Q: A single tryptophan stands out among the helices and loops of this site. It belongs to a DUF6875 domain-containing protein from Streptosporangiaceae, facing a 64-residue minibinder.

The target sequence is: MIRHPDRDDLVLFEMGDLGLTPPPEAAGHLPVLRTVREWMGDYLCRPLPELGRRGAVCPYTSTSMDKGRTFLAVRPGHPADPEEVVHSVRPYREWFMRLAPAGEALSIYTTLMILFPDARREDLPAIDAAQAALKASYVSEGLMIGEFHPGPPDKPGLWNPDLRPLSSPVAMLVIRRMVATDFPFLRDDDDHVRSYLSWFGDEVPSHLRESVRAAAESLS

The starting binder is: GISLKIIRTLQYGLDELYDAGFSSSEITKVFDEVIKLISENKDKSDDEVVKLIKKKMKEIMKSR

Computed backbone of the complex, before any changes:
């Protein structure tokens, strides 16, 4: 567990905190935290053939957990207002950037998951709206913010447009650094493409190289 | 910190291994080996370190 340097009320739980001797701050949240850990192992770390590609749903999650780079925050209450959700998330962006600086190699494995365990089904659109409102300011800094929840979010799978892969048992917003394989999530917005190119330049995976080049040529 | 040029080279190499069908466990081992390589070559220029990383990635790819 780590505590925010300026906010005594803000803590991040780590995978090691969910074991036999959890910190007192985790005690009331252990069922939710353990549910998320199991979901990460059972879903994110496993292949999903319906996606139409090889490998795990998230290729970084297993290493993130193994290297102690997964951080969990718990936000109690009903996240019913997208502006209040955006405000509640704001302290975690700066904290994340201190935990995962661009000049450190481990930063691609650092993940900060903001959990909303009391979210009701009617609250889920506010989480989606908060993610949409936050995305541009995260992408401009070389970050990604994503939503997962039981709905699931109306965000189709890349290779299977009928699949909704952002399914989780607990509503959450997830902060991580942008990686080169994120281009498909960024290709439809010129400002996102500009940010992607500023971070990766011509160092892109071979299977994305043509689509990245085409998007760069389309910029005015 | 490590230069962004070196970090991008590492990320590119890891993504190429993923695309070639390497498991997350195998890629994590490669990550650790490259971090050690970088730490052992702090006296070299960024361009020299980039060349060493690319050479190591090619050797790993060939051994598969």
């Amino acid at each position: 567990m780590i505590r925010h340097p300026d906010r005594d009320d803000l803590v991040l739980f780590e995978m090691g905190d969910l074991g036999l001797t959890p910190p007192p701050e985790a005690a009331g949240h252990l069922p939710v935290l353990r549910t998320v850990r199991e979901w990460m192992g059972d879903y994110l770390c496993r292949p999903l053939p319906e996606l139409g590609r090889r490998g795990a749903v998230c290729p970084y999650t297993s290493t993130s957990m193994d290297k102690g780079r997964t951080f969990l925050a718990v936000r109690p209450g009903h996240p019913a207002d997208p502006e209040e959700v955006v405000h509640s998330v704001r302290p975690y962006r700066e904290w994340f950037m201190r935990l995962a600086p661009a000049g450190e190699a481990l930063s691609i494995y650092t993940t900060l998951m903001i959990l909303f365990p009391d979210a009701r089904r009617e609250d889920l659109p506010a989480i989606d709206a908060a993610q949409a409102a936050l995305k541009a300011s995260y992408v401009s800094e070389g970050l990604m913010i994503g939503e997962f929840h039981p709905g699931p979010p109306d965000k189709p799978g890349l290779w299977n447009p009928d699949l909704r892969p952002l399914s989780s048992p607990v509503a959450m917003l997830v902060i991580r650094r942008m990686v080169a394989t994120d281009f498909p999530f960024l290709r439809d917005d010129d400002d996102h493409v500009r940010s992607y190119l500023s971070w990766f330049g011509d160092e892109v995976p071979s299977h994305l190289r043509e689509s990245v080049r085409a998007a760069a040529e389309s910029l005015s | 910190g490590i230069s962004l040029k070196i970090i991008r080279t590492l990320q590119y190499g890891l993504d190429e291994l993923y695309d070639a069908g390497f498991s997350s466990s195998e890629i994590t081992k490669v990550f650790d080996e490259v971090i050690k390589l970088i730490s052992e070559n702090k006296d070299k220029s960024d361009d020299e370190v980039v060349k060493l990383i690319k050479k190591k990635m090619k050797e790993i790819m060939k051994s598969r």

How do they meet?

A: The binder's first helix runs from the target's tryptophan, W199, past I108 and Y60. Its second helix sets F31 against the target's K67, A105, L106 and Y109. Every structure and every effect on binding described here is predicted by computation, not measured.

Q: Mutations are numbered on the binder, and each trial is compared with the parent sequence, the best so far. What does Y18→F/S24→T do?

A: It gives a predicted loss. In the first helix, F18 still lies against the target's G55 and P59, but lacks the hydroxyl that hydrogen-bonds to R53. In the second, T24 only grazes the target, as serine does. The missing bond is a plausible cause, though the mutations are not separated.

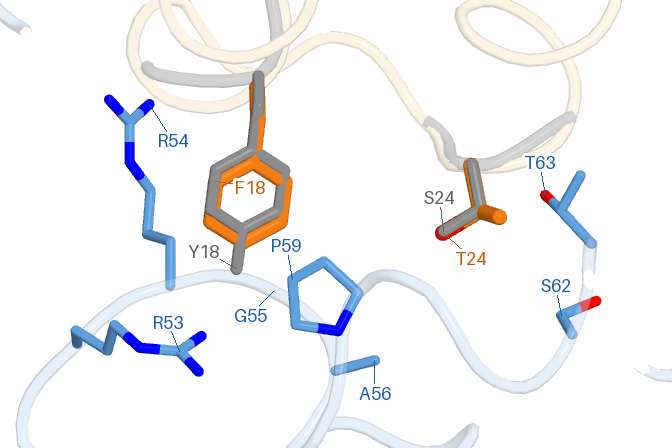
Y18→F/S24→T near the target's R53, G55, P59 and T63, with old side chains gray, new ones orange and target residues blue. The close-ups each come from a single predicted structure, whose polar contacts are dashed; some don't hold up in repeat predictions, and the text doesn't count them.

Q: And S24→R?

A: The predicted loss is large. Where serine skims the target's P59, S62 and T63, arginine presses against C45 and S62 and bonds to the C45 backbone. However, the binder's Y12, Y18 and D19 lose their hydrogen bonds to the target's R209, R53 and H207. Accommodating the long side chain probably shifts the binder.

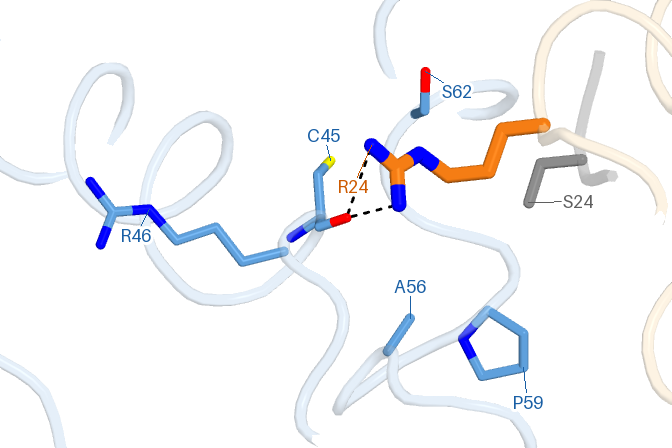
S24→R with the target's C45, P59 and S62.

Q: What about I7→M/Q11→M, in the first helix?

A: This is a better predicted binder, and it becomes the parent sequence. Position 7 moves from the target's G103 and E104 to E104 and A105. Q11 meets only the target's I108, whereas M11 also reaches V179 and F200. A flexible, nonpolar side chain seems to suit that hydrophobic patch, although neither mutation can take the credit alone.

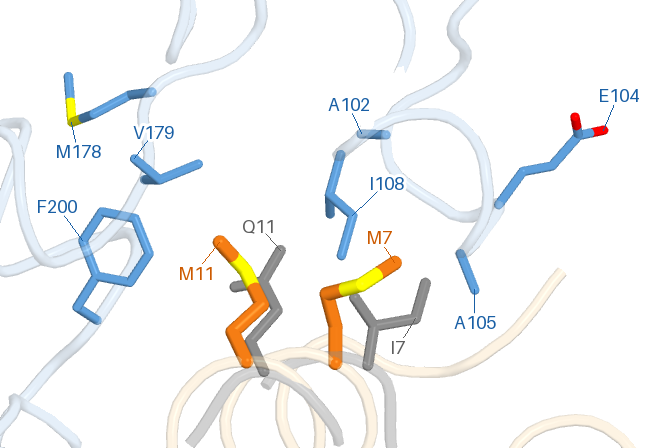
I7→M/Q11→M with the target's E104, A105, I108, V179 and F200.

Q: How does D43→G, in a binder loop, fare?

A: It brings a large predicted loss. Neither residue keeps steady contact with the target, and the only interface change is that the binder's Y12 leaves the target's E203. The contacts do not explain so large an effect; glycine may loosen the binder's fold.

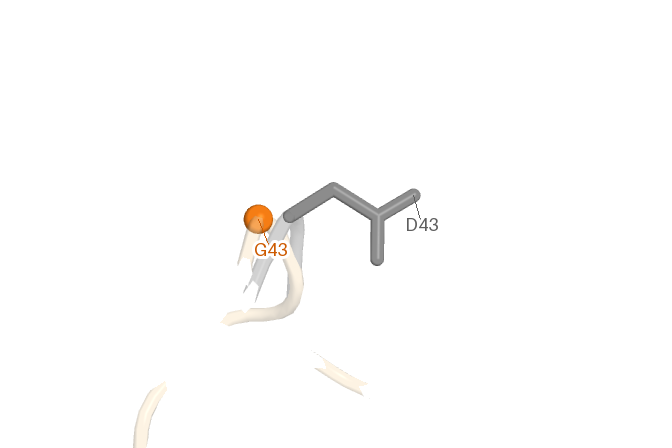
D43→G, with no target residue close enough to be drawn.

Q: Back in the first helix, what comes of R8→W/M11→L?

A: A much poorer predicted binder, with no reliable placement on the target. In the parent sequence, R8 hydrogen-bonds to the backbone of the target's S198 and W199 and lies along W199, F200 and E203. Tryptophan is unlikely to reproduce those bonds, and branched leucine may fit less well than methionine. Either could be responsible.

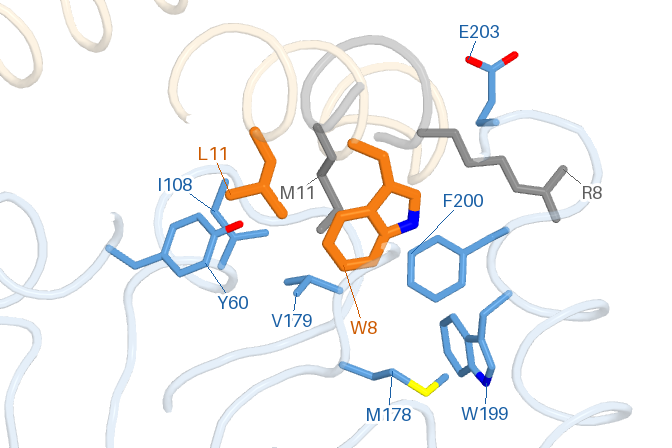
R8→W/M11→L with the target's I108, V179, W199, F200 and E203.

Q: What happens with D19→I, further along that helix?

A: There is a predicted gain, and the mutation joins the parent sequence. Aspartate's hydrogen bond to the target's H207 gives way to a light touch on P205 and H207, while the binder's Y18 settles against the target's G55. That bond appears dispensable, but the contacts offer little explanation for the gain.

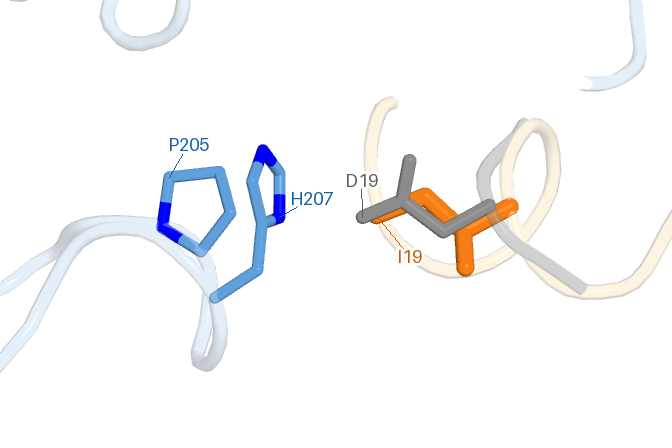
D19→I with the target's P205 and H207.

Q: And D15→E/I19→D?

A: The pair produces a large predicted loss. E15 keeps aspartate's hydrogen bond to the target's Y60 and adds contact with T181, while D19 only brushes the target's R54 and H207. Glutamate's extra length might strain the fit, but the contacts show no clear cause.

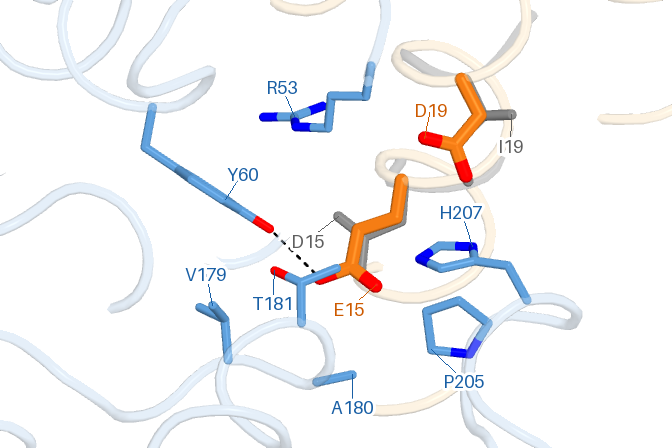
D15→E/I19→D with the target's Y60, T181, P205 and H207.

Q: What if the pair is T9→A/I19→D?

A: Predicted binding is about unchanged, so the parent sequence stays. Position 9 grazes the target's E203 either way. D19 makes a backbone hydrogen bond with the target's R54, and the binder's K54 forms a salt bridge with E203. Since aspartate is tolerated here, isoleucine's advantage looks uncertain, and suspicion for the previous loss falls on E15.

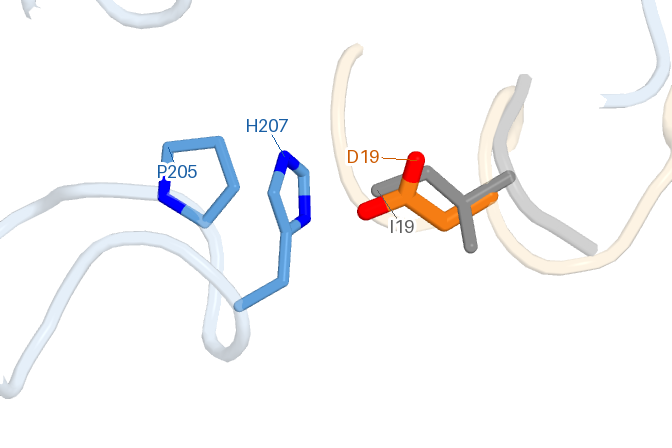
I19→D with the target's P205 and H207.

Q: How does D15→G/S24→T turn out?

A: It is a far poorer predicted binder, and its position on the target becomes uncertain. Glycine removes the side chain that bonds to the target's Y60 and tends to destabilize helices. T24, now present in two losing pairs, may also contribute.

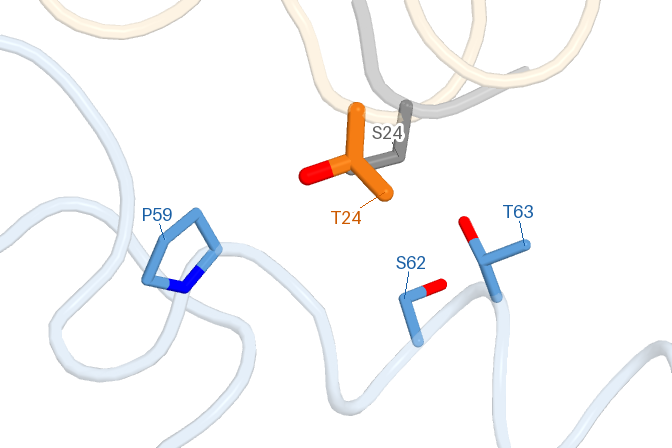
S24→T with the target's P59, S62 and T63.

Q: What does T9→R/F31→V do, with a mutation in each helix?

A: It leads to a large predicted loss. R9 gains a salt bridge with the target's E203. But where F31 spans the target's K67, A105, L106, I108 and Y109, valine reaches only Y109, and the binder's Y18 also slips from the target's G55 and A56. Losing the ring's broad hydrophobic contact probably outweighs the new charge pair, though neither mutation is tested alone.

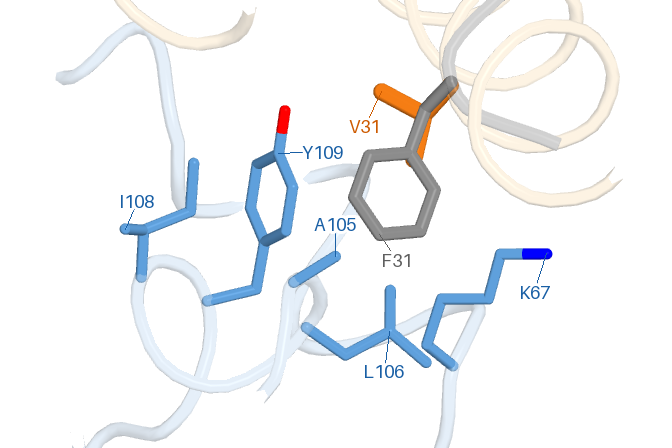
F31→V with the target's K67, A105, L106, I108 and Y109.

Q: And the neighbors M11→P/Y12→A?

A: Together they make a poorer predicted binder. P11 gives up the target's V179 and F200 and scarcely reaches I108. A12 retains the target's E203 but loses tyrosine's contact with V204 and its hydrogen bond to R209. Proline may also distort the helix. New contacts from the binder's D15 and E16 apparently fail to compensate.

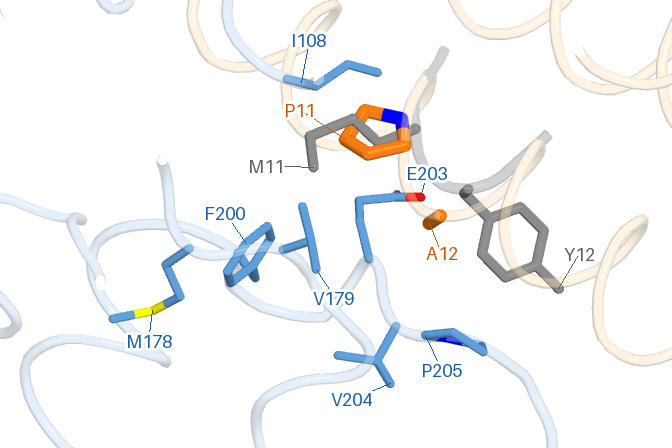
M11→P/Y12→A with the target's I108, V179, F200, E203 and V204.

Q: What about T9→A by itself?

A: There is essentially no predicted change, and it is not carried forward. The faint contact with the target's E203 disappears, and the binder's K54 again pairs with that glutamate. Threonine seems to contribute little, which also suggests that I19→D was close to neutral when paired with this mutation.

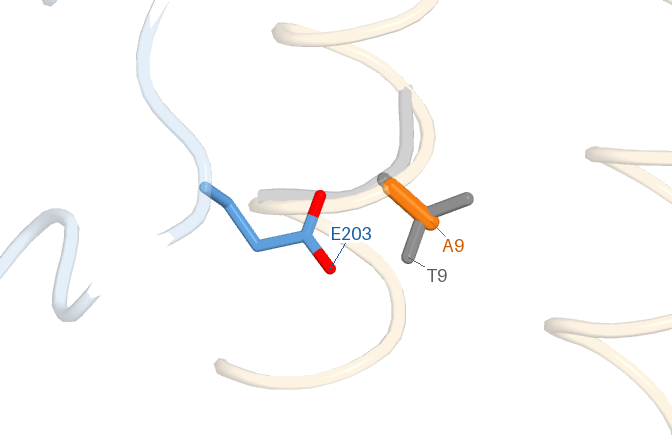
T9→A with the target's E203.

Q: What is the result of I2→V/S24→H?

A: A large predicted loss. In the binder's opening loop, V2 preserves the backbone-to-backbone hydrogen bond with the target's G103. H24 goes beyond serine's light touch, resting against the target's A56, P59 and S62 and bonding to the P59 backbone. As with arginine, added contact here accompanies a loss, hinting that bulk is unwelcome, although V2 cannot be cleared.

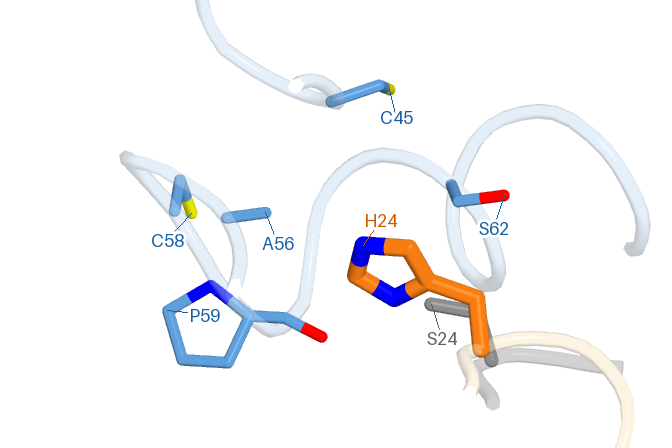
S24→H with the target's A56, P59 and S62.

Q: How does M11→S compare?

A: Serine makes a much poorer predicted binder. It loses the target's I108 and only skims V179 and F200, all of which methionine covers. The binder's D15 gains a hydrogen bond to the target's A180 backbone, evidently to little benefit. This single mutation supports the idea that the patch needs a long, nonpolar side chain.

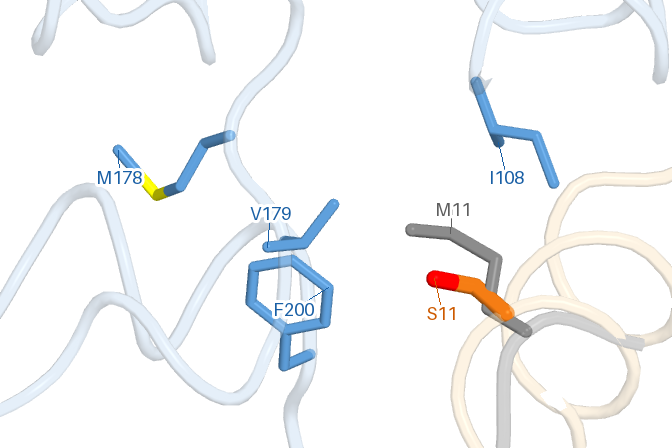
M11→S with the target's I108, V179 and F200.

Q: And L4→P, near the start of the first helix?

A: That gives a predicted loss. Leucine rests on the target's W199, whereas proline makes no lasting contact. The binder's R8 also loses its hydrogen bonds to the S198 and W199 backbone and forms a salt bridge with the target's E203 instead. L4 may both cover the tryptophan and help hold R8 in place.

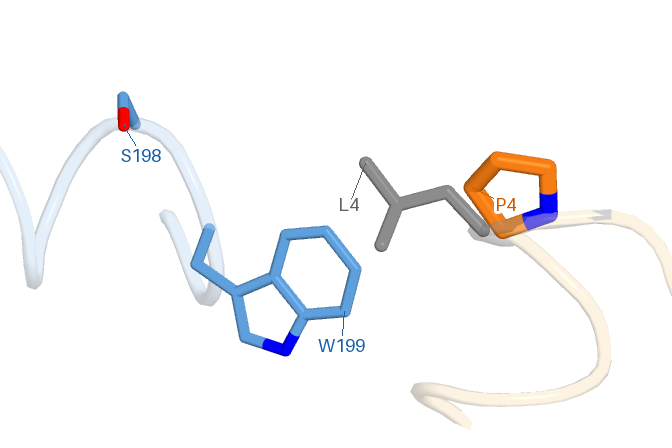
L4→P with the target's S198 and W199.

Q: What comes of M7→T/L14→M, in the same helix?

A: The predicted loss is large, and no dependable bound arrangement emerges. In the parent sequence, M7 lies against the target's E104 and A105, while L14 just brushes I108 and Y109. Threonine is shorter, more polar and less suited to a helix, and replacing L14 could disturb the binder's own packing. Their effects cannot be separated.

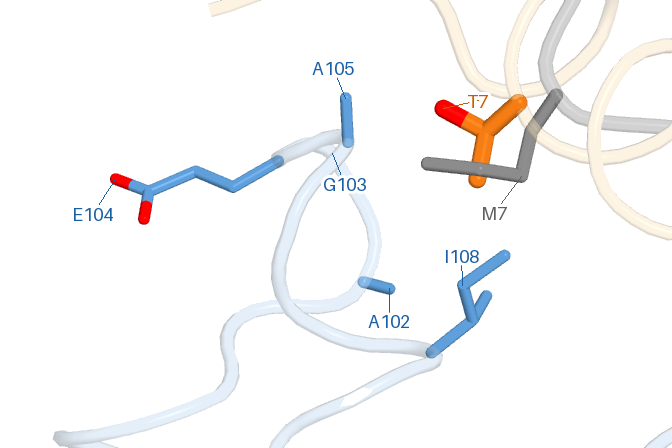
M7→T with the target's E104, A105 and I108.

Q: And G1→V/D15→A?

A: It is a poorer predicted binder. At the binder's tip, valine grazes the target's G103, as glycine does. A15 cannot hydrogen-bond to the target's Y60 and makes only faint contact with T181 and P205. The lost bond is the likelier cause, though glutamate's result suggests that the bond alone is not enough.

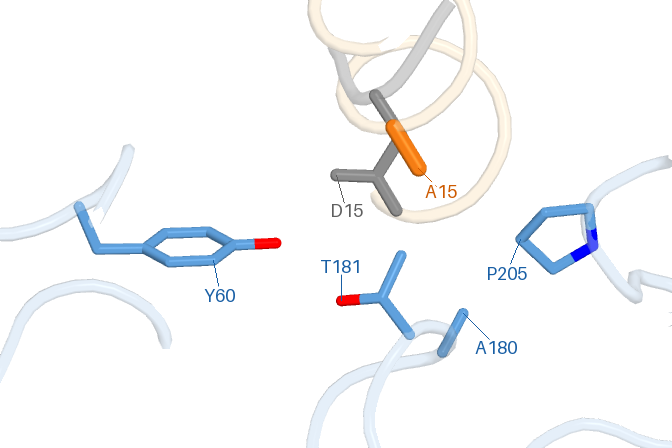
D15→A with the target's Y60, T181 and P205.

Q: Which design is best overall?

A: The one carrying I7→M/Q11→M/D19→I, a far better predicted binder than the start, with a confidently modelled interface.

Its sequence is: GISLKIMRTLMYGLDELYIAGFSSSEITKVFDEVIKLISENKDKSDDEVVKLIKKKMKEIMKSR

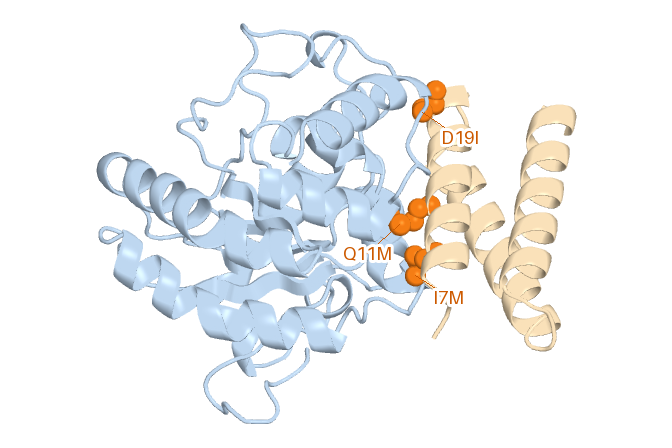
The whole final complex, with the target pale blue, the binder pale orange and side chains that differ from the start as orange spheres.

Q: What does this target want from a binder?

A: The predictions favor a hydrophobic center. Binder position 11 wants a long, flexible, nonpolar side chain, here methionine, against the target's I108, V179 and F200. The binder's M7 beside the target's E104 and A105, L4 on W199, and broad F31 ring across A105, L106, I108 and Y109 extend that surface.

Around it, they favor well-placed polar groups: the binder's R8 to the target's S198 and W199 backbone, Y12 to R209, D15 to Y60, and Y18 to R53. Evidence for these comes mostly from paired mutations. The binder's T28 and D32 also pair with the target's T63 and K67, but remain untested. Positions 9 and 19 look more forgiving.

The predictions argue against enlarging the binder's S24, shrinking M11 or F31, replacing D15, and putting proline in the first helix or glycine at position 43. They also show that an added contact is no guarantee of a gain, especially when established ones are lost.